The target is a killer toxin-like beta/gamma crystallin domain-containing protein from Streptomyces, possibly one domain of it: MLRMRAKGLRARRLGLLASGALALSFLVPATASATSEGTDQAAVSCYDGSVSISLPPNGYSGTYTTSPRCNDINLRIDSGGGQWVAVCWAKYNTCQDHWTWVAEDAGYKVVATDVLDGTAFYFVTTGGGGTRTGRTAF

The starting binder is a nanobody, numbered sequentially along its chain: QVQLVESGGGLVQAGGSLRLSCAASGSISSILNYGWYRQAPGKERELVAAIPWSGDPTYYADSVKGRFTISRDNAKNTVYLQMNSLKPEDTAVYYCAALGRRGLYDYWGQGTQVTVSS

Predicted starting complex, target first:
Amino acid sequence: MLRMRAKGLRARRLGLLASGALALSFLVPATASATSEGTDQAAVSCYDGSVSISLPPNGYSGTYTTSPRCNDINLRIDSGGGQWVAVCWAKYNTCQDHWTWVAEDAGYKVVATDVLDGTAFYFVTTGGGGTRTGRTAF
Amino acid sequence: QVQLVESGGGLVQAGGSLRLSCAASGSISSILNYGWYRQAPGKERELVAAIPWSGDPTYYADSVKGRFTISRDNAKNTVYLQMNSLKPEDTAVYYCAALGRRGLYDYWGQGTQVTVSS
Repeated sequence: MLRMRAKGLRARRLGLLASGALALSFLVPATASATSEGTDQAAVSCYDGSVSISLPPNGYSGTYTTSPRCNDINLRIDSGGGQWVAVCWAKYNTCQDHWTWVAEDAGYKVVATDVLDGTAFYFVTTGGGGTRTGRTAF
Repeated sequence: QVQLVESGGGLVQAGGSLRLSCAASGSISSILNYGWYRQAPGKERELVAAIPWSGDPTYYADSVKGRFTISRDNAKNTVYLQMNSLKPEDTAVYYCAALGRRGLYDYWGQGTQVTVSS
């Protein structure tokens, strides 16, 4: 009975529910982006656009370019131990005047704030041990 | 375009001290980090201590912590390694190295021998 009442007219409304496939896509990002520690939209977009990174113990990362997804440069270390890092700006090859400690398994750390979109940068590292791996969002 | 010249190596009795110096010249404003590396016969080169352009944080290998101190004198463009309480296992060739900006070569000194006798 009920299935039959969703007949032709409601079937056109099922086309409306077919656009609900877009609503199903929001379920996953919405839960992952529930952190509202500032701008909710930036947090969702920013970390979802992260890339893998390897950090030598005393050296450089690859070069990256910031995006509209993040206002900040973020780094997460997943293995190899914590790391002292600084950001260097590739265009002028100048660096921050300070180091940031990024602990292993502590989530994303903001290493540089309020970076213009389209800014080329790399991490420089100091310390010892082995190569660290993780993710960076920018 | 950066030259690094080490000095201060030599023969010393166990428990003794040495101070290594690394004088930097040339395009030194491009240097990000200085490091002291060592290589013992049959071993790979290892980072012993490092000091960034900002002067801190410093790094020490576990085997030298509390015995070695890295420092710098910006007026003289010189990096030092003070080595105290030396042990026979500290015997190696010690190299000064400088980490330049991305797209430049890393710079190495010629090395200075440290020999610790028992």

The target site combines strand residues, including W84, N93, C95, Y122 and V124 to T126, with loop residues N58 to T63, W99 and G127 to G129. Every structure and outcome here is computed, not measured.

Problem. In the binder's CDR3, R101 rests against target N93, while R102 lies against target Y60 and Y122 and hydrogen-bonds to the S61 backbone. What do R101K and R102K do together?

Solution. The pair is expected to enhance affinity, and this variant becomes the working design. Both lysines keep the earlier contacts. K101 adds a hydrogen bond to the target's N93 backbone, and K102 adds one to T63 and backbone bonds with N93 and Y122. Binder P57 also reaches target T126. Slimmer side chains may let the loop settle closer, though neither mutation can be credited alone.

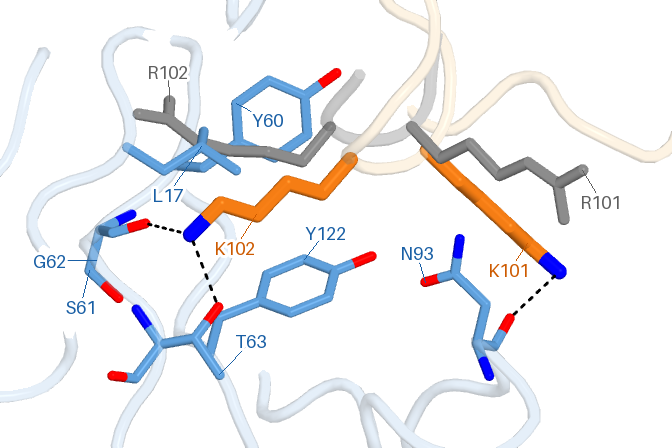
R101K and R102K near target Y60, S61, T63, N93 and Y122, with old side chains gray, new ones orange and target residues blue. In every panel, a dashed line is a polar contact in that particular model; a bond that most other predictions lack is treated as absent in the text.

Problem. Binder W53, in CDR2, lies against target C95 and W99. How does W53G fare?

Solution. It is predicted to be very harmful, and the complex can no longer be modelled reliably. Glycine removes a broad hydrophobic surface and loosens the backbone, either of which could unsettle CDR2.

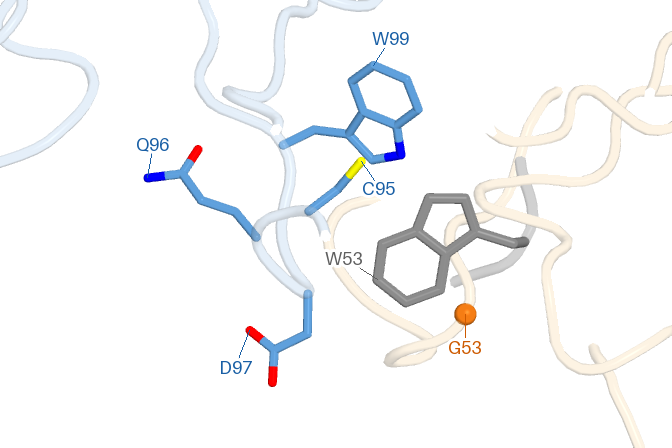
W53G near target C95 and W99.

Problem. Binder S54, also in CDR2, hydrogen-bonds to target W99. What follows from S54A?

Solution. Predicted affinity falls. Alanine only grazes target D97, and binder P57 leaves target T126, although binder D106 gains a hydrogen bond to target Y60. Losing the polar side chain beside target W99 is a plausible cause.

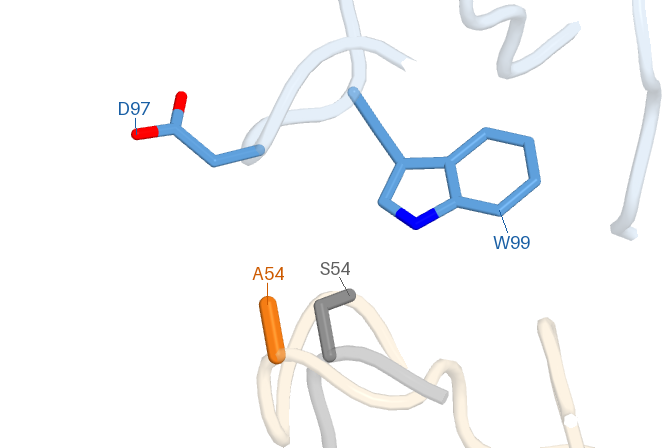
S54A near target D97 and W99.

Problem. In the working design, CDR1 residue N33 hydrogen-bonds to target N58 and the T125 backbone, and CDR2 residue P52 sits against target W99. What happens with N33S and P52I?

Solution. Together they are expected to reduce affinity sharply, leaving no dependable placement of the binder. Serine may be too short for asparagine's bonds, or isoleucine may crowd the interface; this variant cannot separate the two.

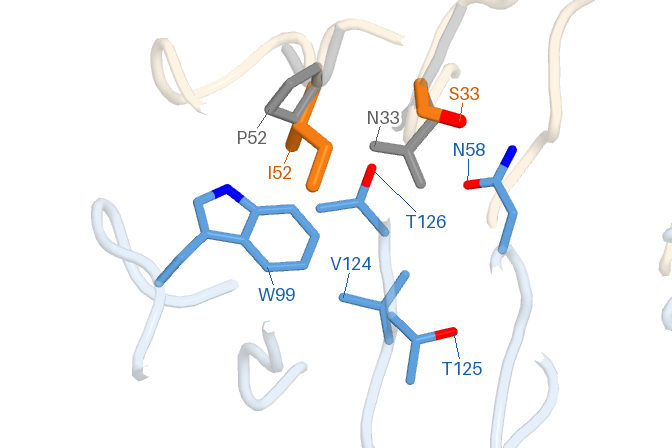
N33S and P52I, laid onto the working design's pose, near target N58, W99 and T125.

Problem. Binder L99, in CDR3, nestles against target G59 and Y60. What is the effect of L99W?

Solution. The mutation is predicted to be very harmful, with the binder's position left uncertain. The space against this target loop probably suits leucine's shape and cannot take a large, rigid indole.

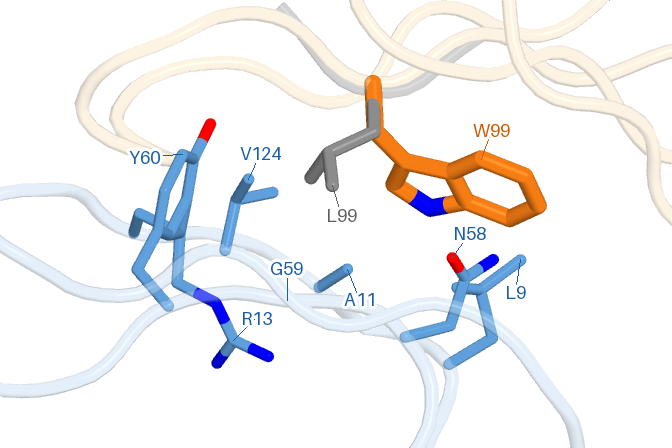
L99W, laid onto the working design's pose, near target G59 and Y60.

Problem. Binder N33 bonds to target N58 and T125. Binder K102 lies along target Y60 and Y122, amid hydrogen bonds to S61, T63, N93 and Y122. How do N33K and K102Y fare?

Solution. A large loss of affinity is expected, and no trustworthy complex emerges. Lysine at 33 brings extra length and charge, while tyrosine at 102 replaces a flexible, charged chain with a stiff ring. Either could disrupt the hydrogen bonding.

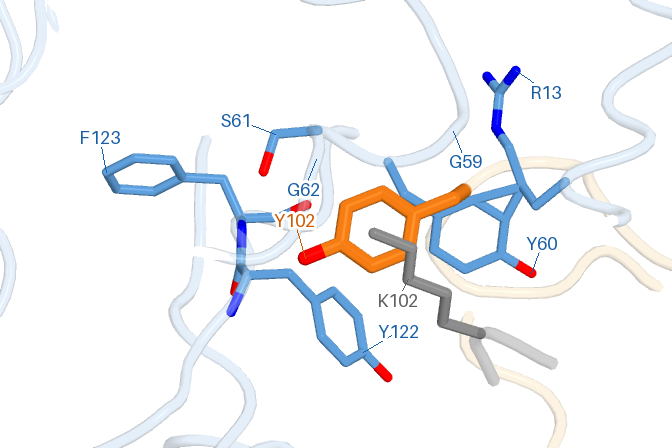
K102Y, laid onto the working design's pose, near target Y60, S61 and Y122.

Problem. Binder K101 touches target N93 and hydrogen-bonds to its backbone. What does K101L do?

Solution. This change is predicted to be very harmful, and the modelled docking becomes unreliable. Arginine and lysine both fit here, so the position likely needs a long side chain with a polar, positive tip, which leucine lacks.

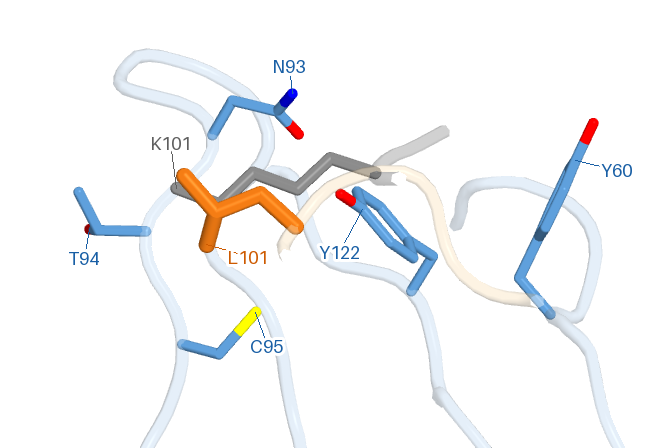
K101L near target N93, T94 and Y122.

Problem. Binder Y59, in CDR2, covers target G127 and G128, and the backbone of binder G100, in CDR3, hydrogen-bonds to target Y60. What comes of Y59T with G100F?

Solution. The combination is expected to reduce affinity. T59 reaches only target G127, and F100 merely brushes target Y60 without the backbone bond. Binder P57 loses target T126, while binder Y37 gains a hydrogen bond to target N58. Reduced coverage of the glycines or a disturbed CDR3 backbone could be responsible.

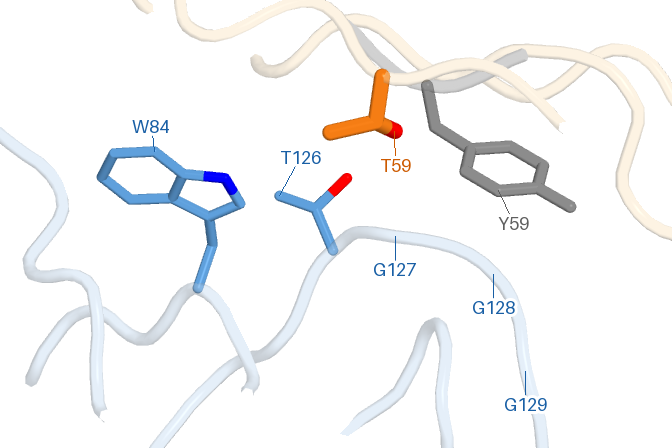
Y59T near target G127 and G128.

Problem. Binder S54 still hydrogen-bonds to target W99. How does S54N compare?

Solution. It is predicted to be harmless but no real gain, so the working design keeps serine. Asparagine preserves the bond, and binder N33 adds one to target T126. Set beside the alanine result, this suggests that a small polar residue suits position 54.

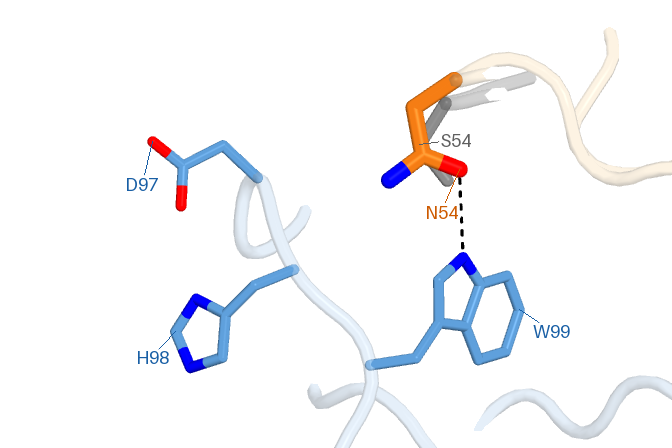
S54N near target D97 and W99.

Problem. Binder Y59 lies over target G127 and G128. What is the effect of Y59W?

Solution. The mutation is predicted to be helpful and joins the working design. Tryptophan covers the same glycines, binder N33 now touches and hydrogen-bonds to target T126, and binder Y37 bonds to target N58. Glycines leave their backbone exposed, so a wider flat ring probably covers them better.

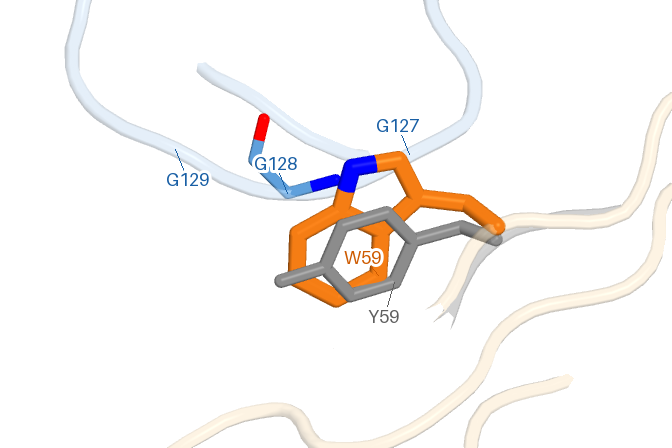
Y59W near target G127, G128 and G129.

Problem. Binder P52 meets target W99, and binder K102 retains its contacts with target Y60, S61, T63, N93 and Y122. What do P52I and K102R do together?

Solution. They are expected to reduce affinity. Both new residues keep their predecessors' contacts, but the binder shifts. Its L32 gains target C95 and its T58 gains target W84 and T126, while its N33 loses hydrogen bonds to target T125 and T126, and its S54 loses that to target W99. The bulkier isoleucine may force the shift, though arginine could contribute.

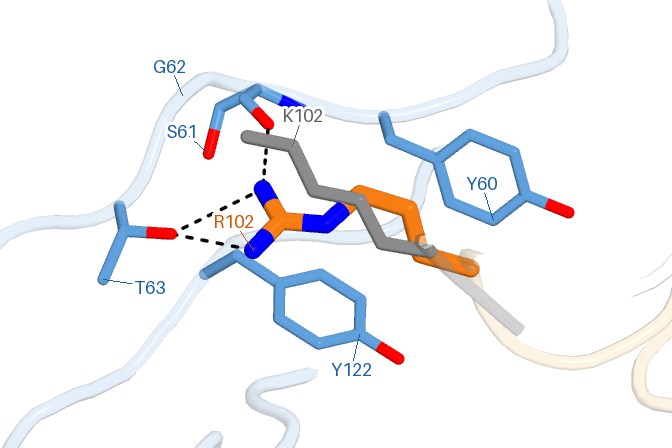
K102R near target Y60, S61, T63 and Y122.

Problem. Binder P52 remains against target W99. What follows from P52A?

Solution. Predicted affinity rises, and alanine enters the working design. It still touches target W99, while hydrogen bonds from binder Y37 to target N58 and from binder S54 to target W99 disappear. The contacts do not explain the gain, although a smaller residue may let CDR2 relax. The S54 bond appears dispensable in this setting.

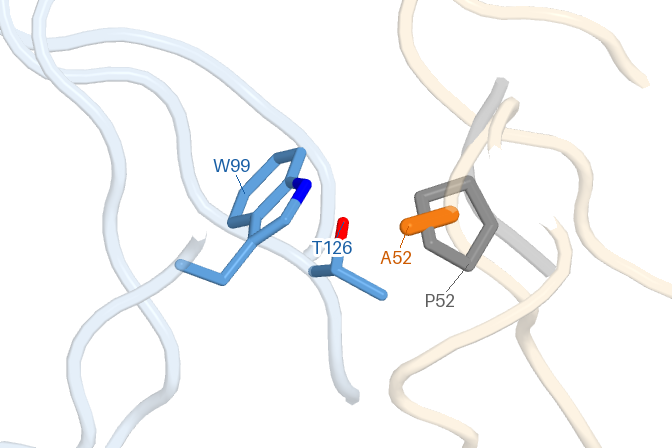
P52A near target W99 and T126.

Problem. Binder A52 touches target W99, and binder D106, in CDR3, only skims target Y60. How do A52F and D106S fare?

Solution. The pair is predicted to be very harmful, yielding no credible bound arrangement. Phenylalanine may overfill a space that suits alanine, but the loss of aspartate could also matter.

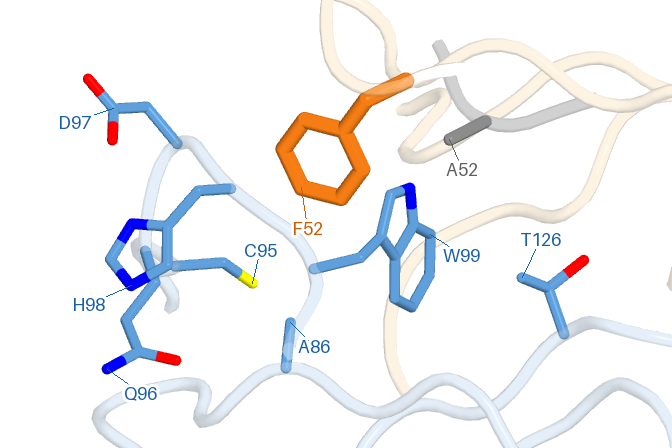
A52F near target C95, W99 and T126.

Problem. Binder I51, in CDR2, has only a glancing contact with target T126, while binder L99 sits against target G59 and Y60. What happens with I51F and L99I?

Solution. Affinity is expected to drop steeply, and the binder cannot be placed with confidence. Position 51 usually points into a nanobody's core, where phenylalanine could distort CDR2. Isoleucine branches closer to the backbone than leucine and may fit poorly at 99. Either explanation is possible.

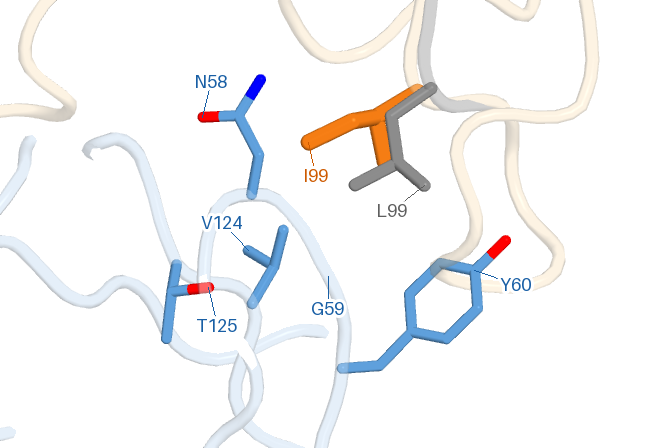
L99I, laid onto the working design's pose, near target G59 and Y60.

Problem. Binder G35, in CDR1, scarcely reaches target N58. What does G35L do?

Solution. It is predicted to be harmless, with no clear benefit, and is not kept. Leucine settles against target N58 and binder P57 regains target T126, but binder L47 loses target N58 and binder L32 loses target C88. The gains and losses seem to cancel.

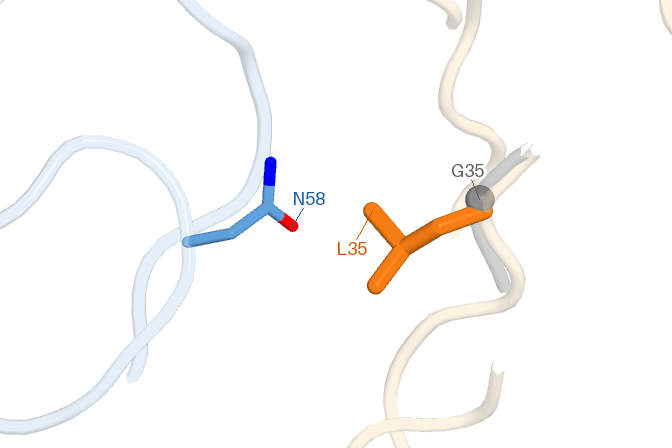
G35L near target N58.

Problem. Binder D106 lies at the fringe of target Y60. What is the effect of D106W?

Solution. It is expected to reduce affinity. Tryptophan makes only the same marginal contact, so the contacts offer no explanation. Aspartate may help to shape CDR3.

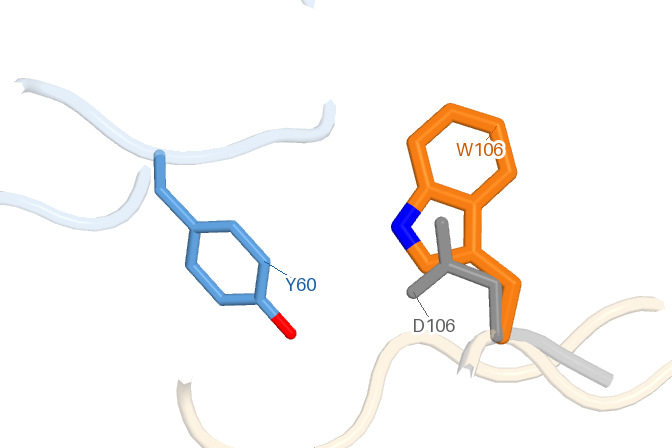
D106W near target Y60.

The best design carries P52A, Y59W, R101K and R102K. It is predicted to bind far better than the start, with a confidently modelled interface: QVQLVESGGGLVQAGGSLRLSCAASGSISSILNYGWYRQAPGKERELVAAIAWSGDPTWYADSVKGRFTISRDNAKNTVYLQMNSLKPEDTAVYYCAALGKKGLYDYWGQGTQVTVSS

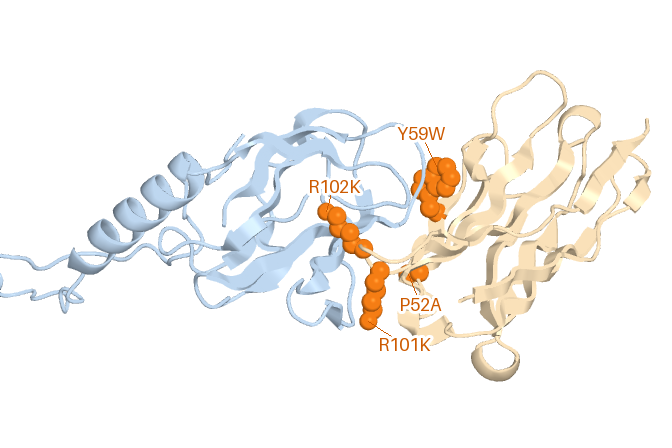
The final complex, with the target pale blue, the binder pale orange and side chains that differ from the start as orange spheres.

For this target, the predictions favor a CDR3 with leucine at 99 against target G59 and Y60, and lysines at 101 and 102 engaging target N93, Y60, Y122, S61 and T63. In CDR1, they favor keeping hydrophobic L32 against target C88, C95 and V124, and N33 hydrogen-bonded to target N58, T125 and T126, although neither is mutated alone.

In CDR2, they favor a small residue at 52 beside target W99, a broad aromatic at 59 over target G127 and G128, and retaining P57 against target W84 and W99. Binder W53 and a small polar residue at 54 also look worth keeping, though neither is a main contact in the final model.

The predictions argue against glycine at binder position 53, alanine at 54, tryptophan at 99 or 106, and leucine at 101. They also caution against bulk at 52, on evidence from paired mutations only. Extra bulk is expected to help where it covers the target's flat glycine loop, but brings no predicted gain at the other positions tried.